# Nanobody mutations against a large polyvalent protein associated domain-containing protein

The target is a large polyvalent protein associated domain-containing protein, or possibly one domain of it: MKYDARACHFNMDTGCVELRLRDGRKISIDCTGVEDALNVTMAQQTELDYLIYNDPLGYADLILNGDLEEYLKNVAGSHGLED

The starting binder is a nanobody (VHH): QVQLVESGGGLVQAGGSLRLSCAASGRTSSINAMGWYRQAPGKQRELVAAINSYGVKLYGDFVKGRFTISRGNAKNTVYLQMNSLSVEDTAVYYCAASVSTRSIIIFLYPDAPDYWGQGTQVTVSS

The predicted pose of the binder on its target:
Amino acid sequence: MKYDARACHFNMDTGCVELRLRDGRKISIDCTGVEDALNVTMAQQTELDYLIYNDPLGYADLILNGDLEEYLKNVAGSHGLED
Amino acid sequence: QVQLVESGGGLVQAGGSLRLSCAASGRTSSINAMGWYRQAPGKQRELVAAINSYGVKLYGDFVKGRFTISRGNAKNTVYLQMNSLSVEDTAVYYCAASVSTRSIIIFLYPDAPDYWGQGTQVTVSS
């Protein structure tokens, strides 16, 4: 939970969100791998793409803390979707 | 129960490479993450690398791109490819597994993993 916020970005060449911890350790998240592992719906994929593009640190935090599934249940309709 | 068995350790010259393997058996469907720690004599156990079921990887700062963790096709095996070895890499390398959480951050805490292998010795000579 101790991240350097300015060292988190989506790398379009690798398809990964890349994050550096404050102690210098690196984390690489394969976004397609996460989506496949969770078998996300189209609405959930849209929500994840929104996070990856607009808030890659928030995306990484959900993944690293294991909170992504709960997040998707709670907010999947909040970005302009009815359901 | 989960049992972890390491292999691939041994003696190697500085600058050389080794590949460590860790095979899990037993209730392997409960494993959420696996990783490698090392401990040199008189030192504390420290994280080398970890990988979770989503493919998220974590490396210790001393790794500096020299080591790579990966999973086997069956997902019950993890590998540690170790390149550009130096005498400071000499240690017993332990495989560890977590069943309690998918969070890879738990591996920052060396006592947090639930299961451990018996270790494999890596010795780097000059």

The site combines target strands carrying L21, R25, I27 and I29, helical residues I63, L64, N65 and E69, and loop residues M1 and L38. It is largely hydrophobic, with some polar and charged groups, and the nanobody meets it through CDR2 and CDR3. Numbering is sequential along each chain, with no antibody scheme.

All structures and binding effects here are computational predictions, not laboratory measurements. Each design is built on and compared with the best so far, called the template.

## Design 1: L58Q and R102F

In the starting nanobody, CDR2 residue L58 rests against target I27, and CDR3 residue R102 forms a salt bridge with target E69. Mutating both is predicted to be deleterious. No reliable binding arrangement emerges. Putting an amide against a hydrophobic strand residue and removing a charge pair could each contribute.

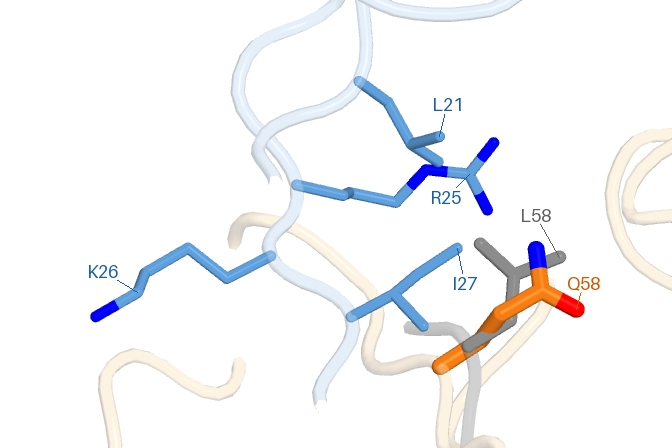
L58Q near target L21, R25, K26 and I27, with the old side chain gray, the new one orange and target residues blue. Here and below, any dashes link polar atoms that lie close in one sampled model; the text follows the consensus of the predictions, so the two can differ.

## Design 2: V56E and L58W

Binder V56 touches target I29 and I63, while L58 touches target I27. This pair of mutations is inferior by the score, and the nanobody's placement is uncertain. Burying a carboxylate among isoleucines is probably costly, and tryptophan may crowd the strand.

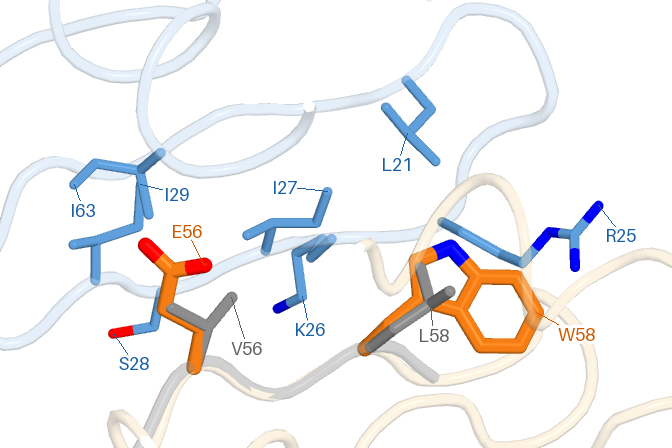
V56E and L58W overlaid on the template's pose, with target L21, R25, I27, I29 and I63.

## Design 3: Y54L, L58R and L108Y

Binder Y54 lies against target L38, L58 against target I27, and L108 against target L21 and R25. The triple mutant is predicted to be deleterious, so the start remains the template. Its contacts cannot be assigned with confidence. A charge beside I27 is one suspect, but the mutations are not separated.

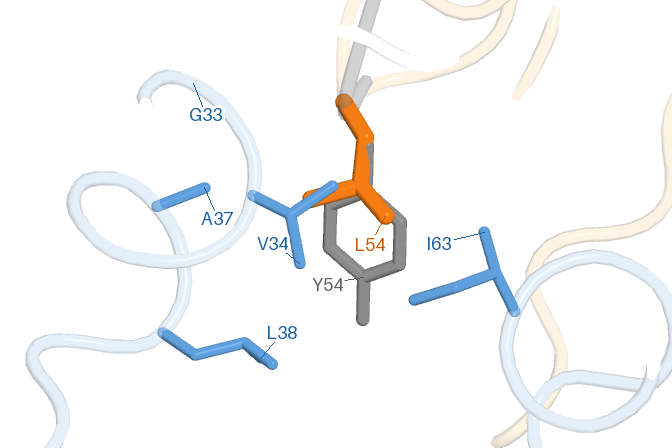
Y54L overlaid on the template's pose, with target G33, V34, A37, L38 and I63.

## Design 4: L58I

The binder leucine that contacts target I27 becomes its isomer, isoleucine. The result is superior by the score and becomes the template.

I58 contacts target I29 instead, and binder K57 and Y59 gain backbone hydrogen bonds to target D30 and S28. Binder L108 picks up target I27, while I105 leaves target M1. Beta-branched residues favor extended backbones, which may help CDR2 pair with the target strand.

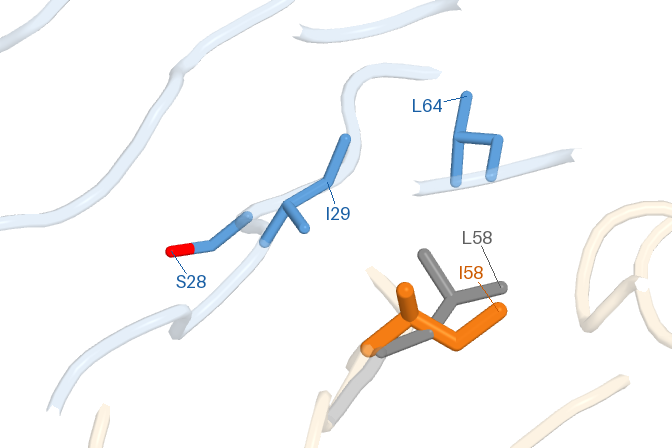
L58I with target S28, I29 and L64, the old binder overlaid on the new pose.

## Design 5: I58L and R102H

In this template, binder I58 sits against target I29, and R102 only grazes target N65 and G66. The double mutation is inferior by the score and yields no dependable pose. Undoing L58I could account for that, leaving the histidine's effect unclear.

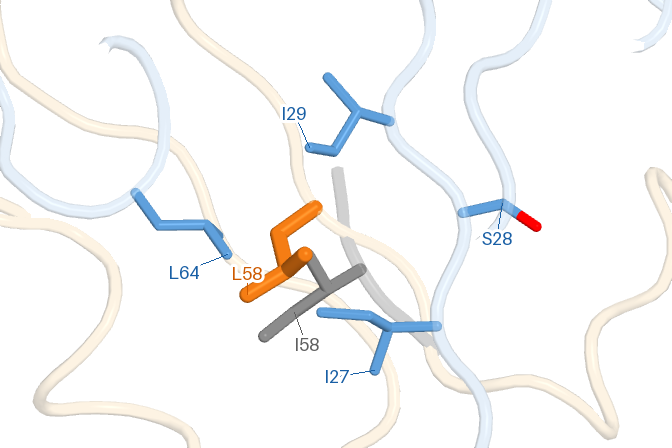
I58L beside target I27, S28, I29 and L64.

## Design 6: S103Q

CDR3 residue S103 hydrogen-bonds to the backbone of target L64 and touches N65. Glutamine here is predicted to be roughly neutral and is not kept. It retains the N65 contact without the hydrogen bond, suggesting that this bond matters little in this template.

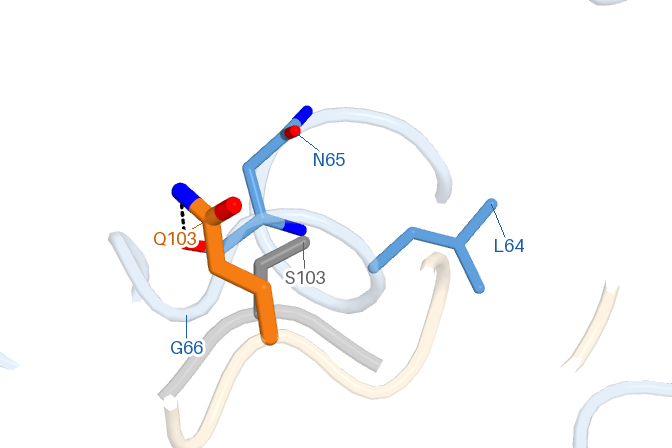
S103Q beside target L64, N65 and G66.

## Design 7: I58L and I106P

Binder I58 contacts target I29, whereas I106 in CDR3 has no persistent target partner. Together the mutations are predicted to be beneficial, and both carry forward.

L58 now reaches target I27, I29 and L64. Binder R102 gains a salt bridge to target E70, L108 trades target L21 for Y3, and I105 loses a backbone hydrogen bond to target L64. This design differs from the start only by I106P, so proline accounts for the gain over that sequence. It makes no steady contact here and may work by restricting the loop's shape.

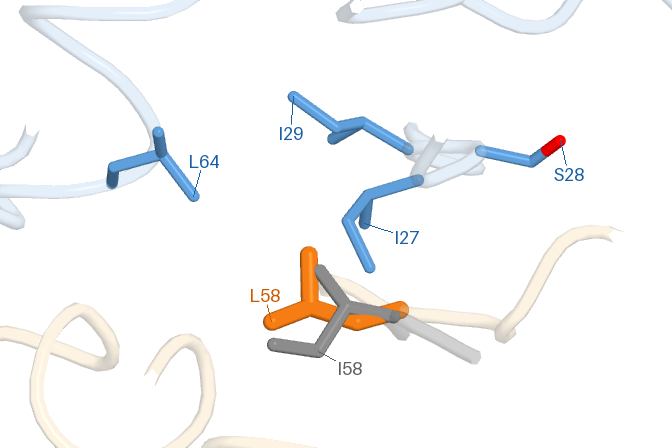
I58L among target I27, S28, I29 and L64.

## Design 8: Y59H and R102H

Binder Y59 pairs through its backbone with target S28. R102 hydrogen-bonds to the backbone of target G66 and forms salt bridges with D67 and E70. The histidine pair is inferior by the score.

H59 merely brushes target K26, and H102 target G66. Histidine is shorter than arginine and mostly uncharged, so it probably suits these acidic residues poorly, though either mutation could contribute.

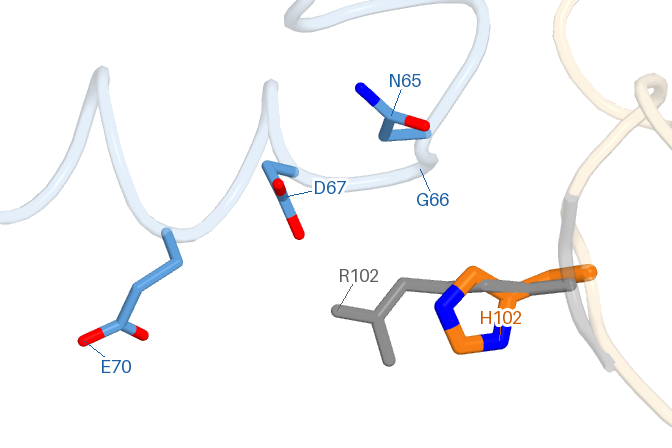
R102H with target N65, G66, D67 and E70.

## Design 9: Y54F and L108F

Binder Y54 touches target L38 and hydrogen-bonds to E69. L108 contacts target Y3 and I27, with a backbone hydrogen bond to R25. The design is predicted to be strongly deleterious.

The nanobody shifts. F54 keeps L38 and makes a backbone bond to target V34, while F108 lies against target L21 and R25. Binder K57 switches its backbone partner from target D30 to S28, which Y59 releases. The missing hydroxyl or the extra bulk at 108 may upset the strand pairing.

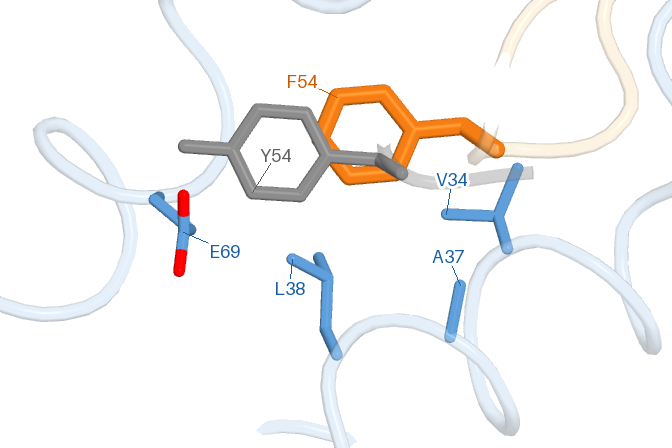
Y54F with target V34, A37, L38 and E69.

## Design 10: Y54F and S103R

Binder Y54, which contacts target L38 and E69, now changes together with S103, which contacts target L64 and N65. By the score, this is far inferior. There is no trustworthy pose to inspect. Losing the hydrogen bond to E69 is a plausible factor shared with design 9, but Y54F is not tested alone.

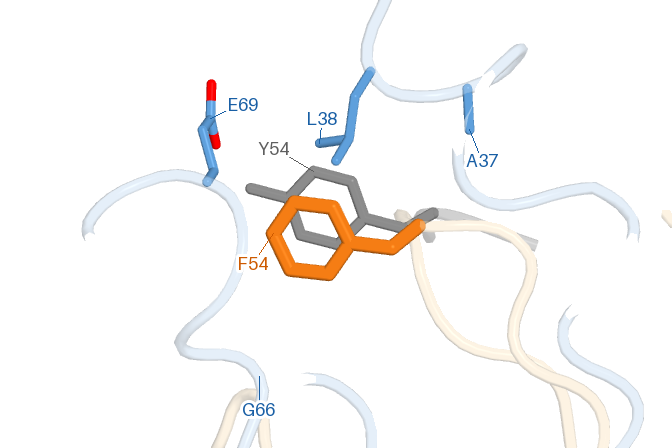
Y54F with target A37, L38, G66 and E69.

## Design 11: Y59R, S103G and Y109E

Binder Y59 pairs with target S28, and S103 contacts target L64 and N65. Y109 rests on target M1 and hydrogen-bonds to the backbone of K2 and Y3. A large deleterious effect is predicted.

R59 only skims target K26, G103 and E109 have no lasting contacts, and binder R102 loses its bonds to target G66, D67 and E70. The penalty probably reflects disruption of both CDRs.

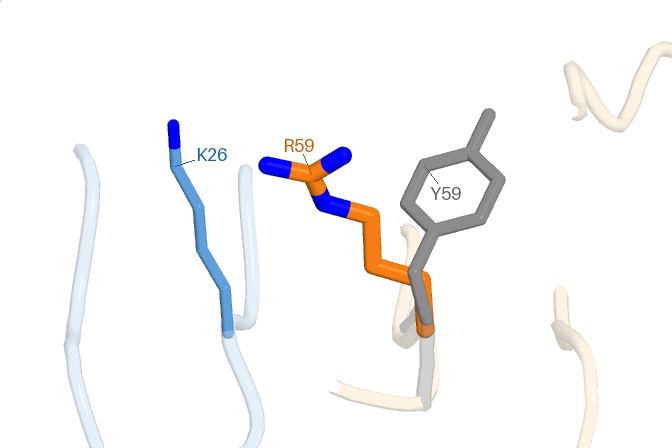
Y59R near target K26, the old binder overlaid on the new pose.

## Design 12: S103Q

This mutation returns in the template containing P106, where S103 again bonds to the backbone of target L64 and touches N65. This time it is inferior by the score.

Q103 keeps only N65. Binder Y54 also loses its bond to target E69, and R102 its bonds to target G66 and D67. The longer side chain may displace neighboring polar contacts in this setting.

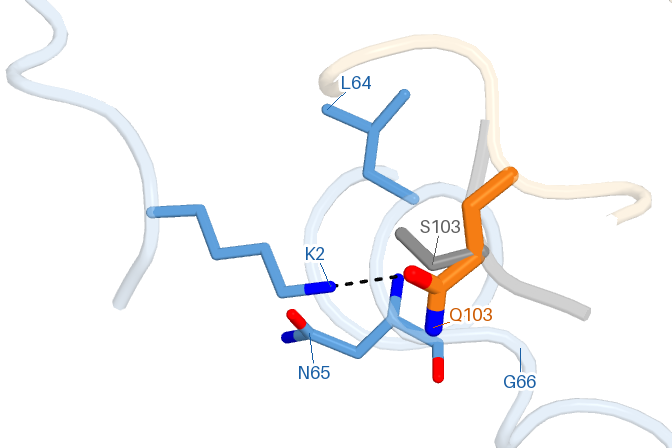
S103Q with target K2, L64, N65 and G66.

## Design 13: Y54R and V56F

In CDR2, Y54 contacts target L38 and E69, while V56 touches only target I63. The pair is predicted to be beneficial and gives the next template.

R54 forms a salt bridge with target E69 and hydrogen-bonds to the backbone of A37. F56 nestles among target V34, A37, L38, I63 and L68, and binder L108 adds target L21 and L64. The ring appears to fill a hydrophobic pocket while arginine complements a nearby charge. Their individual shares are unknown.

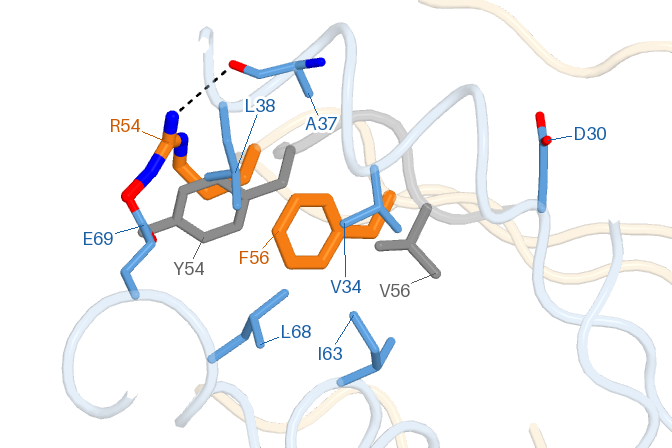
Y54R and V56F with target D30, V34, A37, L38, I63, L68 and E69.

## Design 14: F56L

Leucine replaces the binder ring lying among target V34, A37, L38, I63 and L68. The design is inferior by the score.

L56 keeps V34 and I63 but exchanges the rest for target I29, C31 and L64. Binder L58 and L108 both lose target L64. Hydrophobicity alone seems insufficient, and phenylalanine's size and flat shape probably fit better.

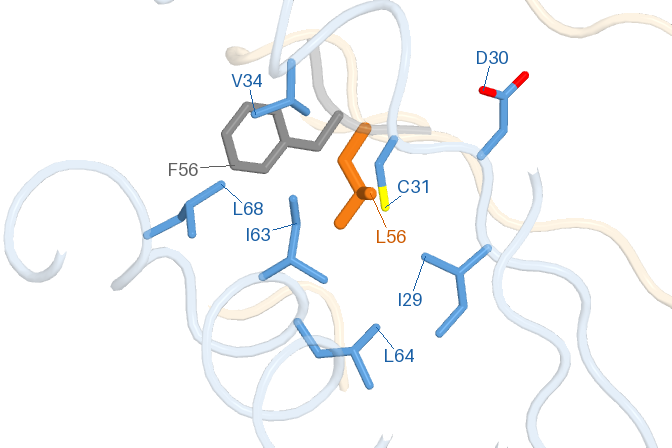
F56L with target I29, D30, C31, V34, I63, L64 and L68.

## Design 15: P113I

P113, late in CDR3, makes no sustained target contact. Its mutation is predicted to be about neutral, leaving the template unchanged. I113 also lacks a partner. Binder Y109 gains packing against target Y3, while L108 loses target Y3, L21 and I27, suggesting that those L108 contacts are replaceable.

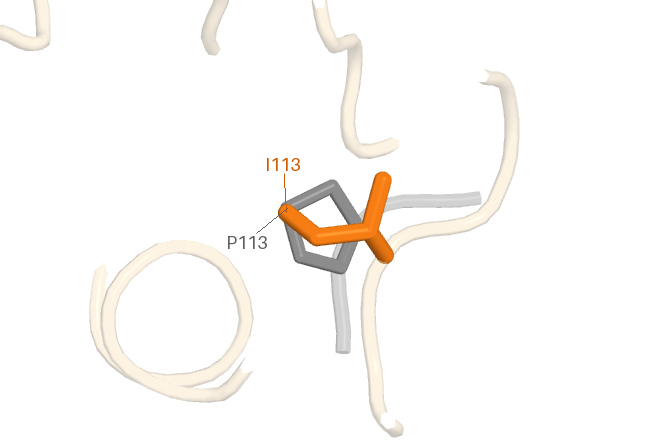
P113I, with no target residue close enough to draw.

## Design 16: R102E

Binder R102 bonds to the backbone of target G66 and forms a salt bridge with D67. Reversing its charge makes the design far inferior by the score.

E102 has only glancing contact with target N65 and G66. This single mutation isolates the position, and the likely cause is loss of arginine's bonds combined with repulsion from D67.

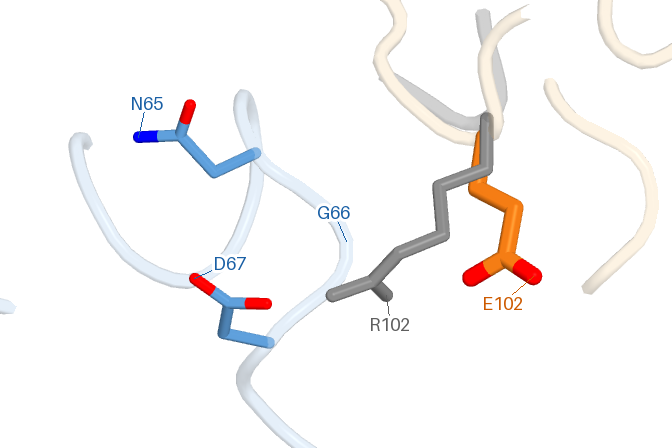
R102E beside target N65, G66 and D67.

## Design 17: S100N, S103Q and P113I

Of these CDR3 residues, S103 touches target N65, while S100 and P113 have no regular partner. The combination is predicted to be beneficial and is kept.

Q103 stays against target N65 and hydrogen-bonds to it and to the backbone of M1. Binder I104 gains target I63, although L58 loses target I29 and L64, and L108 loses target Y3. N100 and I113 make no steady contacts. They might help position glutamine through loop shape, but the template has also changed since the earlier S103Q designs, so no single mutation gets the credit.

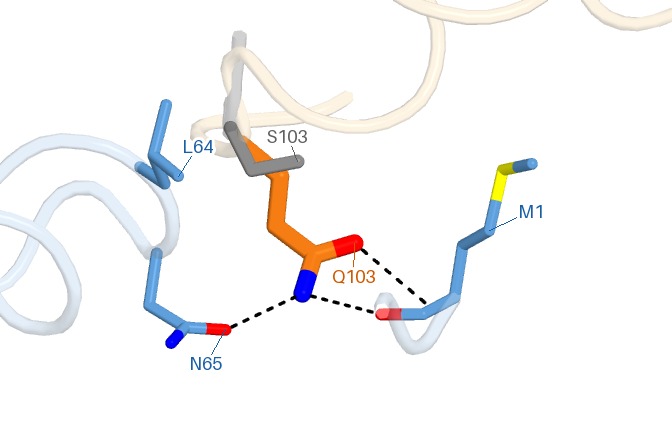
S103Q with target M1, L64 and N65.

## The best design

Design 17 is the best overall and far superior to the start by the score. It carries Y54R, V56F, S100N, S103Q, I106P and P113I.

Its sequence is: QVQLVESGGGLVQAGGSLRLSCAASGRTSSINAMGWYRQAPGKQRELVAAINSRGFKLYGDFVKGRFTISRGNAKNTVYLQMNSLSVEDTAVYYCAASVNTRQIIPFLYPDAIDYWGQGTQVTVSS

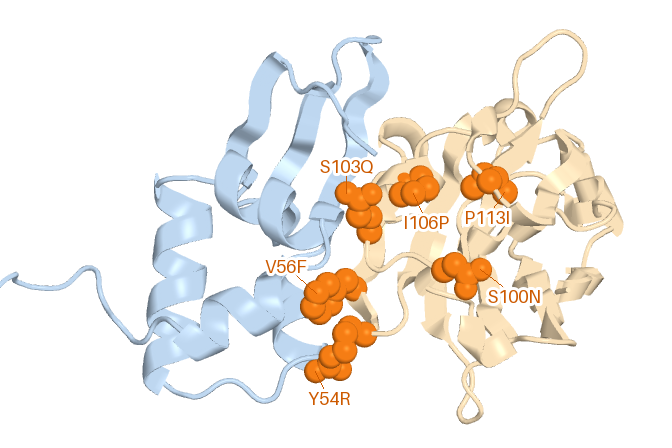
The whole final complex, with the target pale blue, the binder pale orange and side chains that differ from the start as orange spheres.

## What this target wants from a binder

In CDR2, the predictions favor phenylalanine at 56 for the hydrophobic pocket around target V34, I63 and L68, together with arginine at 54 facing target E69. Position 58 suits leucine or isoleucine against the target strand. Binder K57, Y59 and framework D61 pair through their backbones with target D30, S28 and K26, an alignment that appears worth preserving.

In CDR3, they favor arginine at 102 near target D67, proline at 106, and a hydrophobic surface of I104, I105, L108 and Y109 over target M1, Y3, I63 and L64. Glutamine at 103 offers hydrogen bonds but is favored only as part of the final combination.

The clearest predicted liability is a negative charge at 102. Designs with polar or bulky residues at 58, glutamate at 56 or 109, phenylalanine at 54, or replacements for Y59 are also disfavored, although each of those mutations comes with others.